Substitutions in a minibinder against a Panicum virgatum protein

Target, a bifunctional inhibitor/plant lipid transfer protein/seed storage helical domain-containing protein: MATIKLILQLLVYTSVFTISTVHQVCGDKAKGYVVKRCFNFIKNGGAYRSPDHYCLMACTTSNMISICCGMTAKDQKKISMAKFVCLAQECGQPVPPGTKCASYTVPTPFSCTISITKGAQP

Starting binder, 92 residues: HDDEEDKKFAKELIEKKIAKVEEKLEIVRLKKRILKELYFELQEKIAKNGGKESDEMKELEKTMKKLAKILQFQEMQLMMELQTLRQWLAQV

A model of the two together, with the target as the first chain:
């Protein structure tokens, strides 16, 4: 009984309580690629909107948290960090509130505003 | 970078992500096998107890059933993600 309970507790812990990867390496080779493909969705100005197919491919396959951590002050003149965090969330890489992403800290509470693109009608 | 270098880089990123998703899928499948063995061990102990389930045995069985549903859902989500990644790889 004790062995069954212990192994089951370990299975529950590792399956239910997702441990966010905390081995943060700032900077990533994909930064230029993601910024290039996703610029129109993360640039300063206007409301955030959902990425197109090519941006989605780039951000889903890249380590968005490492890219965020590697953003410079120069990058932030062109790129909204709040939009970048929203993009990361939409690409399956949510950045927890309070996480420091270079000089940007994700607010508590954090919310994204999403505008539906009018050109996406059936 | 030109379009050919971007395509090569995109292929590399997608392939690395596929490998990571495949690894996660194998881990979920391993957990499902371990859980199945724990369930059979619990049923053997119930049988040795004359078919009487203690409160502890009932709680363990309830947890095992809940975990089985969670693992099945996780496997399905990983398989769907893998299908999407394979489709993207074919487009690049």
């Amino acid at each position: 009984m004790a062995t069954i309970k212990l192994i089951l507790q370990l299975l529950v812990y590792t399956s239910v309580f997702t441990i966010s990867t905390v081995h943060q390496v700032c900077g990533d080779k994909a930064k230029g690629y993601v910024v290039k493909r996703c610029f129109n969705f993360i640039k300063n100005g206007g409301a955030y909107r959902s990425p197109d197919h090519y941006c989605l491919m780039a951000c889903t396959t890249s380590n968005m948290i490492s890219i965020c951590c590697g953003m410079t002050a120069k990058d932030q003149k062109k790129i909204s960090m709040a939009k970048f965090v929203c993009l990361a969330q939409e690409c399956g890489q949510p950045v927890p509130p309070g996480t420091k992403c270079a000089s940007y800290t994700v607010p508590t509470p954090f919310s994204c505003t999403i505008s539906i693109t009018k050109g996406a009608q059936p | 970078h030109d379009d050919e270098e971007d395509k090569k880089f995109a292929k590399e990123l997608i392939e690395k992500k596929i490998a990571k998703v495949e690894e996660k899928l194998e881990i979920v499948r391993l957990k499902k096998r371990i859980l199945k063995e724990l369930y059979f061990e619990l049923q053997e102990k119930i049988a040795k107890n004359g078919g009487k389930e203690s409160d502890e045995m009932k709680e363990l069985e309830k947890t095992m059933k809940k975990l089985a549903k969670i693992l099945q859902f996780q496997e399905m989500q990983l398989m769907m993600e893998l299908q999407t990644l394979r489709q993207w790889l074919a487009q690049v």

The site is mostly helical. One patch is the target's largely hydrophobic N-terminal stretch, Met1 to Val16. The other includes target Lys29, Ala30, Tyr33, Lys36 and Arg37, together with the segment from His53 to Ser62. Both binder helices reach both patches. Every structure here is predicted, and every binding outcome is inferred from those predictions rather than measured.

Each round alters the parent sequence, meaning the best binder so far, and substitutions are carried forward only where stated.

1. As modelled, threonine in place of Met57 with aspartate in place of Leu60 makes little difference to binding. On helix 2, Thr57 gives up the contact with target Met1, while Asp60 replaces packing against target Lys5 with a salt bridge and also touches target Leu8. The charge pair may offset the lost packing.

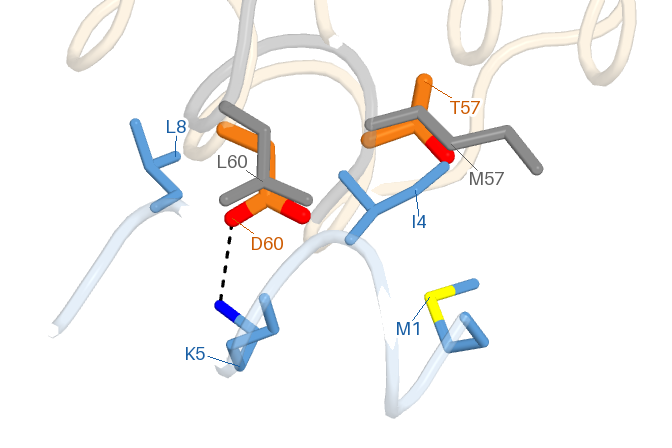
Asp60 and Thr57 (orange) and the side chains they replace (gray), with target Met1, Ile4, Lys5 and Leu8 (blue). Dashes in these pictures mark polar contacts in a single prediction; the discussion ignores those that don't recur across predictions.

2. Valine in place of Asp6, glutamine in place of Met57 and serine in place of Thr63 are predicted to be highly detrimental to binding. In the parent, Asp6 on helix 1 pairs with target Lys36, while Met57 and Thr63 touch target Met1 and Leu8. The variant cannot be placed reliably, so the missing charge is only one possible cause.

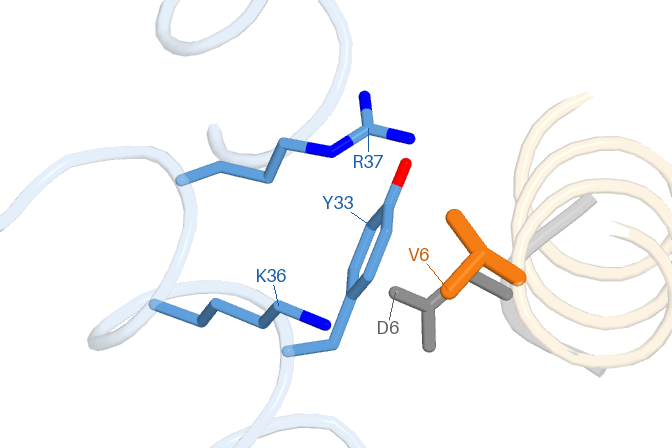
Valine in place of Asp6, overlaid on the parent pose, with target Tyr33, Lys36 and Arg37.

3. Leucine in place of Phe9 with phenylalanine in place of Leu13 produces much weaker predicted binding. Both original helix 1 residues lie against target Ala30 and Tyr33. The exchange preserves hydrophobicity yet yields no dependable complex, suggesting that shape matters here.

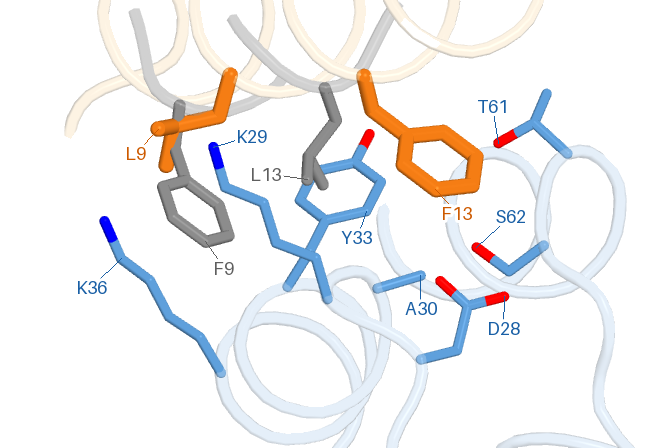
Leucine in place of Phe9 and phenylalanine in place of Leu13, near target Lys29, Ala30 and Tyr33.

4. Next to the parent sequence, the variant with serine in place of Thr63 and arginine in place of Leu67 is expected to bind far worse. These helix 2 positions originally cover target Leu8, Leu11 and Val12. Arginine probably suits that nonpolar surface poorly, although the variant's own contacts are uncertain.

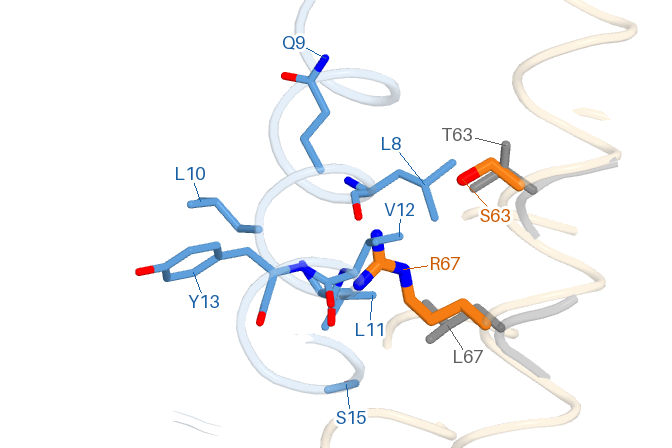
Arg67 and Ser63 substitutions, overlaid on the parent pose, with target Leu8, Leu11 and Val12.

5. In the predictions, glutamate in place of Phe9 with lysine in place of Met64 is a large loss for binding. Charges replace side chains that rest on target Lys29, Ala30 and Tyr33 and on target Leu8, respectively. The cost of burying them may explain why no convincing arrangement emerges.

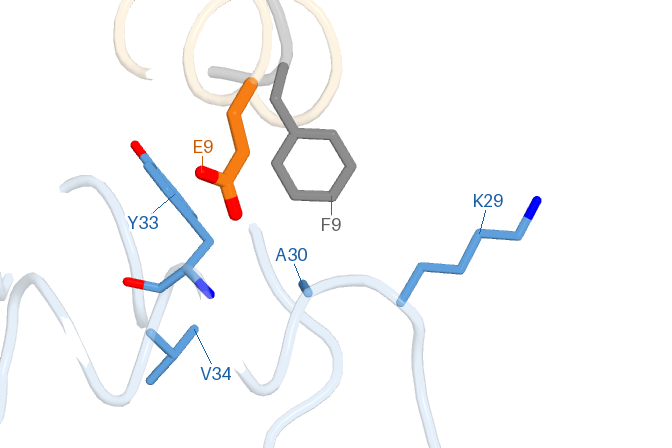
Glutamate in place of Phe9, overlaid on the parent pose, with target Lys29, Ala30 and Tyr33.

6. Valine in place of Leu13, leucine in place of Ile70 and glutamine in place of Leu71 are predicted to be very harmful to binding. Ile70 and Leu71 on helix 2 only graze target Val16 and Ser15, whereas Leu13 sits against target Ala30 and Tyr33. Valine may be too short, but no trustworthy structure confirms this.

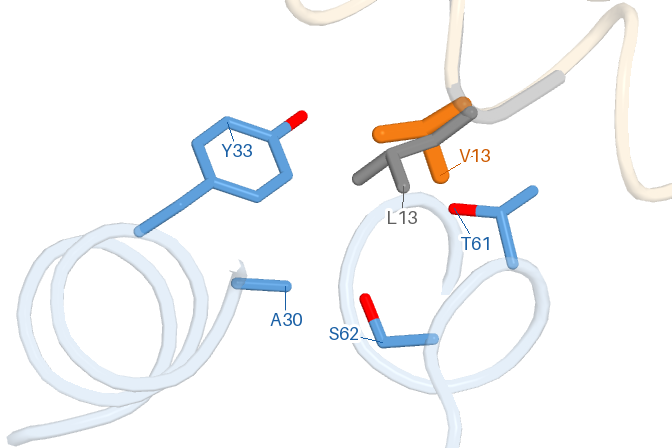
Valine in place of Leu13, overlaid on the parent pose, with target Ala30, Tyr33 and Thr61.

7. Methionine in place of Leu38 with histidine in place of Leu71 gives far weaker computed binding. Leu38 on helix 1 nestles among target Ile4, Ile7 and Leu8. With the variant's position unresolved, a poorer fit by flexible methionine cannot be separated from an effect of histidine near target Ser15.

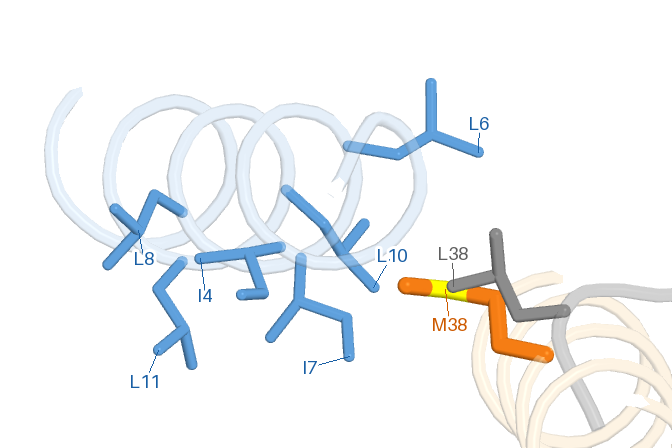
Methionine in place of Leu38, with target Ile4, Ile7, Leu8 and Leu11.

8. Compared with its parent, the variant with proline in place of Ala10 and tyrosine in place of Trp88 is predicted to bind much worse. Ala10 meets target Tyr33, and Trp88 on helix 2 spans target His53, Leu56, Met57 and Thr60. Proline may distort helix 1 and tyrosine offers less surface, so either could explain the unreliable placement.

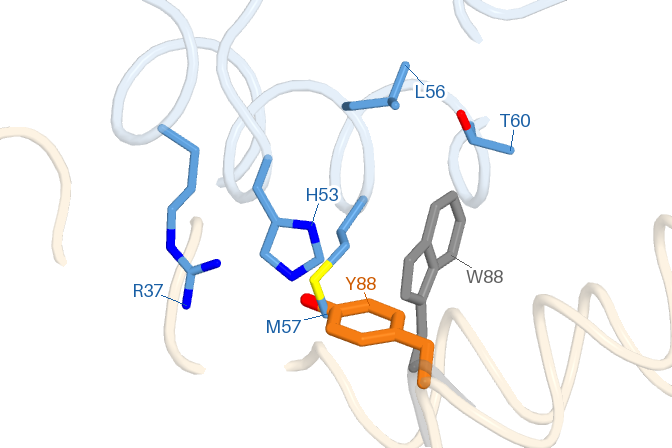
Tyrosine in place of Trp88, overlaid on the parent pose, with target His53, Leu56, Met57 and Thr60.

9. As computed, leucine in place of Ile34 with aspartate in place of Glu56 is of little consequence for binding. Leu34 on helix 1 keeps the contact with target Leu11 and adds target Ile7, while the shorter Asp56 on helix 2 loses target Met1. These effects may cancel, or both may be small.

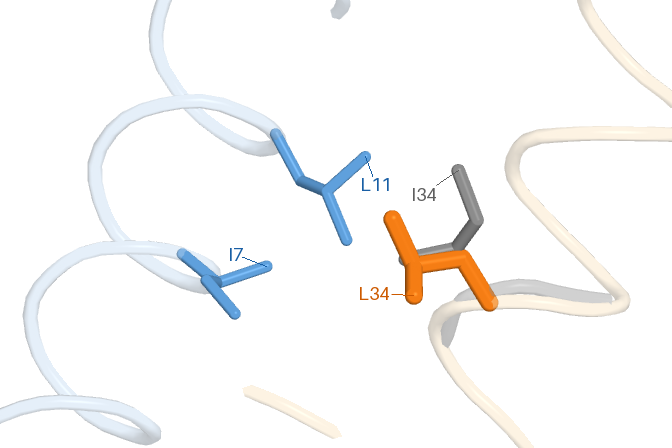
Leucine in place of Ile34, with target Ile7 and Leu11.

10. Serine in place of Ala10 and methionine in place of Leu35 are predicted to be strongly detrimental to binding. On the parent's helix 1, Ala10 abuts target Tyr33, and Leu35 just brushes target Leu8 and Leu11. A hydroxyl may be unwelcome against the ring, but the modelled complex is too uncertain to tell.

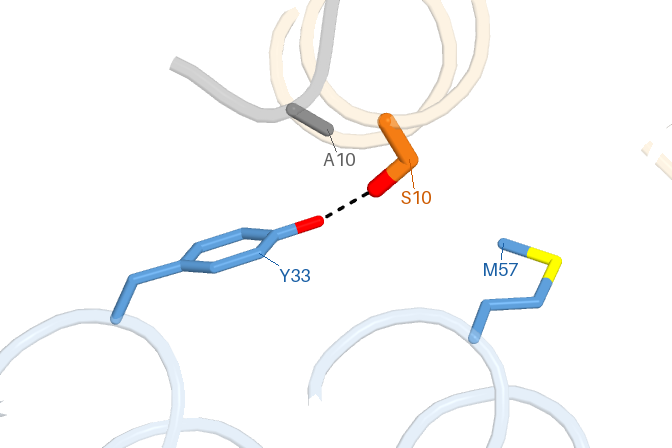
Serine in place of Ala10, with target Tyr33 and Met57.

11. Glutamate in place of Lys45, aspartate in place of Glu61 and glutamate in place of Gln91 produce tighter predicted binding. Position 45 on helix 1 still touches target Met1 but leaves target Ile4. On helix 2, position 91 keeps its hydrogen bond to target His53, and position 61 has no steady contact before or after. The contacts do not explain the gain, though added negative charge may complement the site's basic residues. All three substitutions are carried forward.

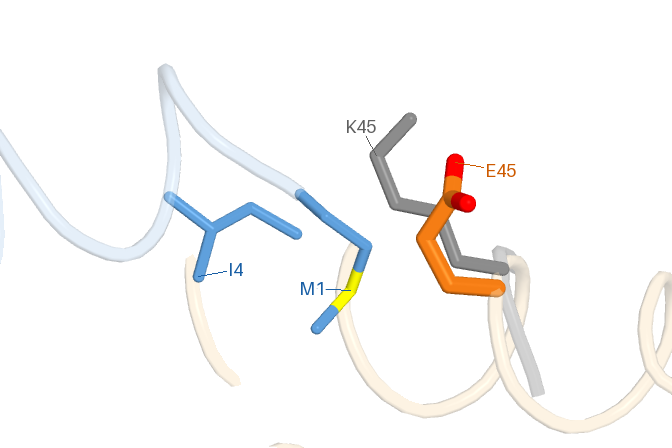
Glutamate in place of Lys45, with target Met1 and Ile4.

12. Next to the parent sequence, the variant with methionine in place of Asp2 and alanine in place of Met64 is expected to bind better. In the binder's N-terminal loop, position 2 trades a salt bridge with target Arg37 for packing against that arginine and target Tyr54. Ala64 still touches target Leu8, now joined by binder Leu60. Either change in packing could be responsible, and both substitutions are kept.

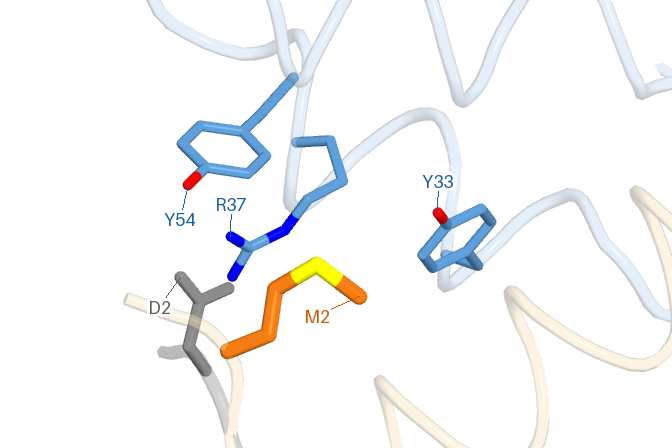
Methionine in place of Asp2, with target Tyr33, Arg37 and Tyr54.

13. As modelled, glutamate in place of Lys20 with glutamine in place of Lys24 leaves binding about the same. Neither helix 1 position engages the target steadily before or after, which probably explains the tolerance.

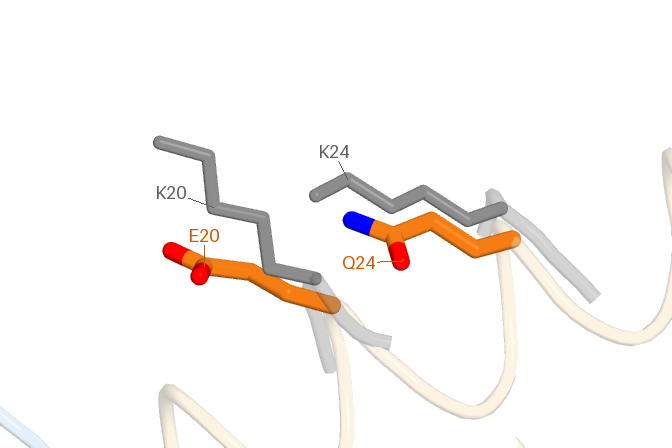
Glutamate in place of Lys20 and glutamine in place of Lys24, with no target residue close enough to draw.

14. Methionine in place of Phe9 and alanine in place of Lys66 are predicted to be beneficial for binding. Met9 retains the contacts with target Lys29, Ala30 and Tyr33, while position 66 on helix 2 stays outside the interface. Binder Asp6 gains packing against target Tyr33 and Lys36, and binder Leu13 reaches target Thr61, perhaps because the slimmer methionine lets them settle closer. Both substitutions enter the parent sequence.

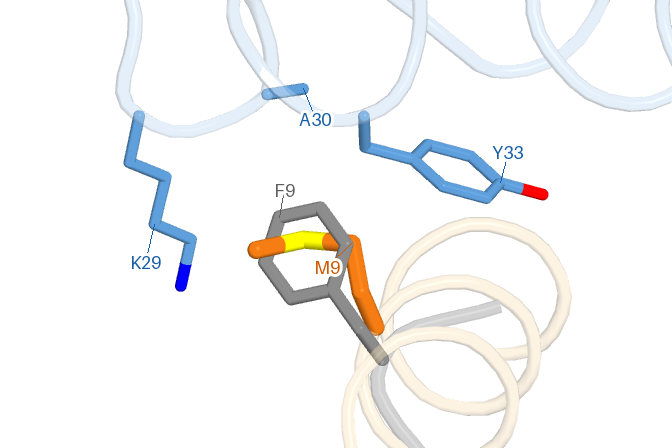
Methionine in place of Phe9, with target Lys29, Ala30 and Tyr33.

15. Lysine in place of Ile14, asparagine in place of Leu38 and tyrosine in place of Leu60 yield much weaker modelled binding. Position 14 on helix 1 shifts from target Met57 to Thr61, and Tyr60 exchanges target Lys5 for Ile4. Asn38 hydrogen-bonds to the backbone of target Ile4 but loses target Leu8, plausibly a poor trade on a hydrophobic surface. Binder Met2 and Asp6 also let go of target Arg37.

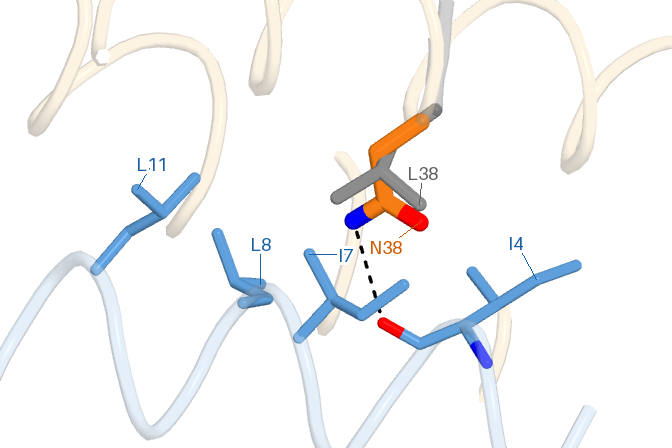
Asparagine in place of Leu38, with target Ile4, Ile7, Leu8 and Leu11.

16. Relative to its parent, the variant with isoleucine in place of Leu42 and lysine in place of Leu67 is predicted to bind worse. Position 42 on helix 1 moves from target Met1 to Ile4, and Lys67 keeps target Val12 but loses target Leu11. Hydrogen bonds from binder Lys31 and Gln74 to the target's Thr14–Ser15 segment disappear. As in round 4, a charge at position 67 may disturb this patch.

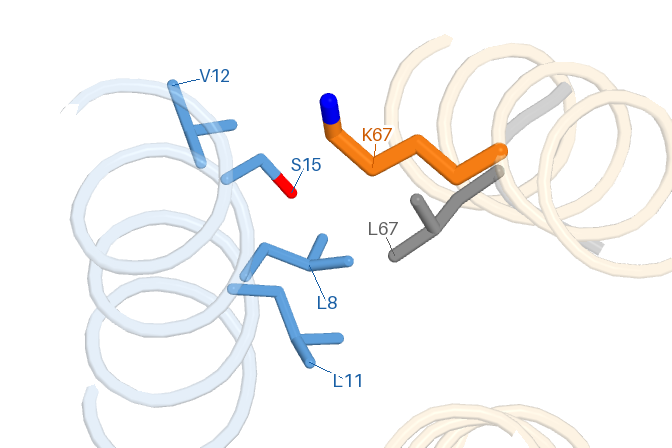
Lysine in place of Leu67, with target Leu8, Leu11, Val12 and Ser15.

17. In the predictions, valine in place of Leu60 with tryptophan in place of Leu71 is a loss for binding. Val60 retains target Leu8 but not target Lys5. Trp71 gains packing against target Leu11 and a hydrogen bond to target Ser15, while binder Lys31 loses those same contacts, suggesting that the large ring displaces it.

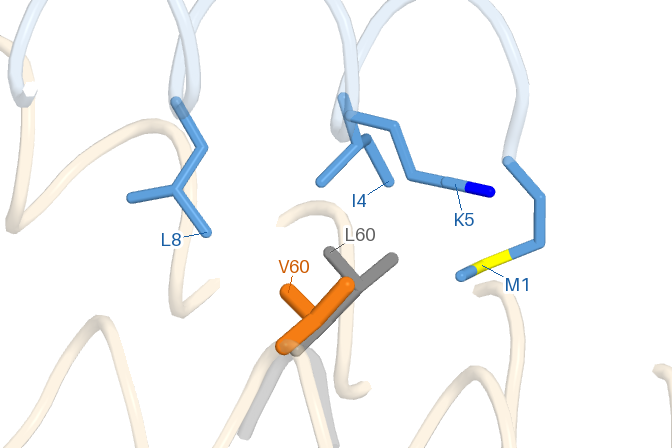
Valine in place of Leu60, with target Met1, Ile4, Lys5 and Leu8.

18. Lysine in place of Leu13 and aspartate in place of Leu38 are predicted to be severely detrimental to binding. In the parent, Leu13 contacts target Ala30, Tyr33 and Thr61, and Leu38 contacts target Ile4, Ile7 and Leu8. No reliable complex results, probably because both patches receive a charge where a leucine fitted.

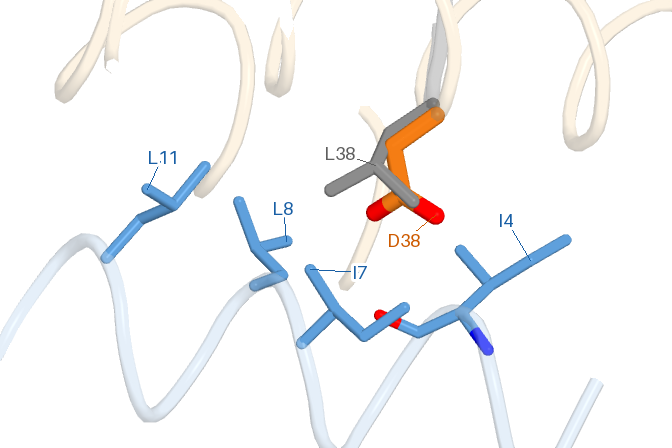
Aspartate in place of Leu38, overlaid on the parent pose, with target Ile4, Ile7 and Leu8.

The best design is that of round 14, which also carries the substitutions of rounds 11 and 12 and is predicted to bind far better than the start, with a confidently modelled interface.

Final binder: HMDEEDKKMAKELIEKKIAKVEEKLEIVRLKKRILKELYFELQEEIAKNGGKESDEMKELDKTAKALAKILQFQEMQLMMELQTLRQWLAEV

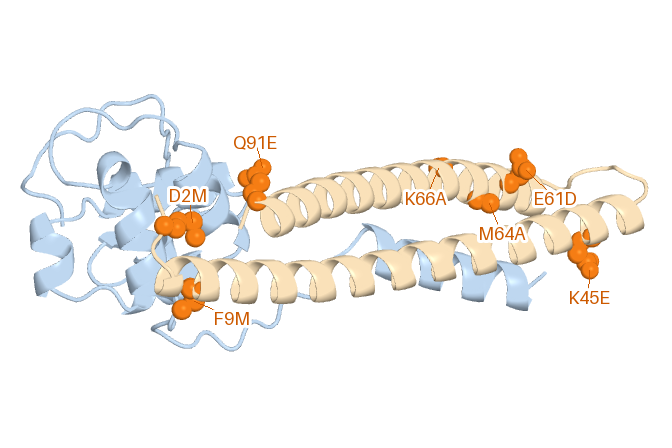
The final complex, with the target pale blue, the binder pale orange and side chains that differ from the start as orange spheres.

Because substitutions always come in groups, preferences at single positions are inferences. Along the target's N-terminal helix, the predictions favor leucine at binder positions 38 and 67, isoleucine or leucine at 34, and hydrogen bonds from binder Lys31 and Gln74. Alanine suffices at position 64. Around target Tyr33, they favor binder Met9, Ala10 and Leu13, with binder Asp6 pairing with target Lys36 and Arg37, and binder Met2 lying against target Arg37 and Tyr54. Nearby, binder Trp88 supplies a broad packing surface and binder Glu91 hydrogen-bonds to target His53.

The predictions disfavor charged or polar side chains at binder positions 13, 38 and 67, and proline or serine at 10. Even hydrophobic replacements of Leu13 or Leu38 accompany large predicted losses, and every variant altering Leu71 fares worse. Overall, they favor closely fitted hydrophobic side chains on both patches, bordered by acidic residues facing the target's lysines and Arg37.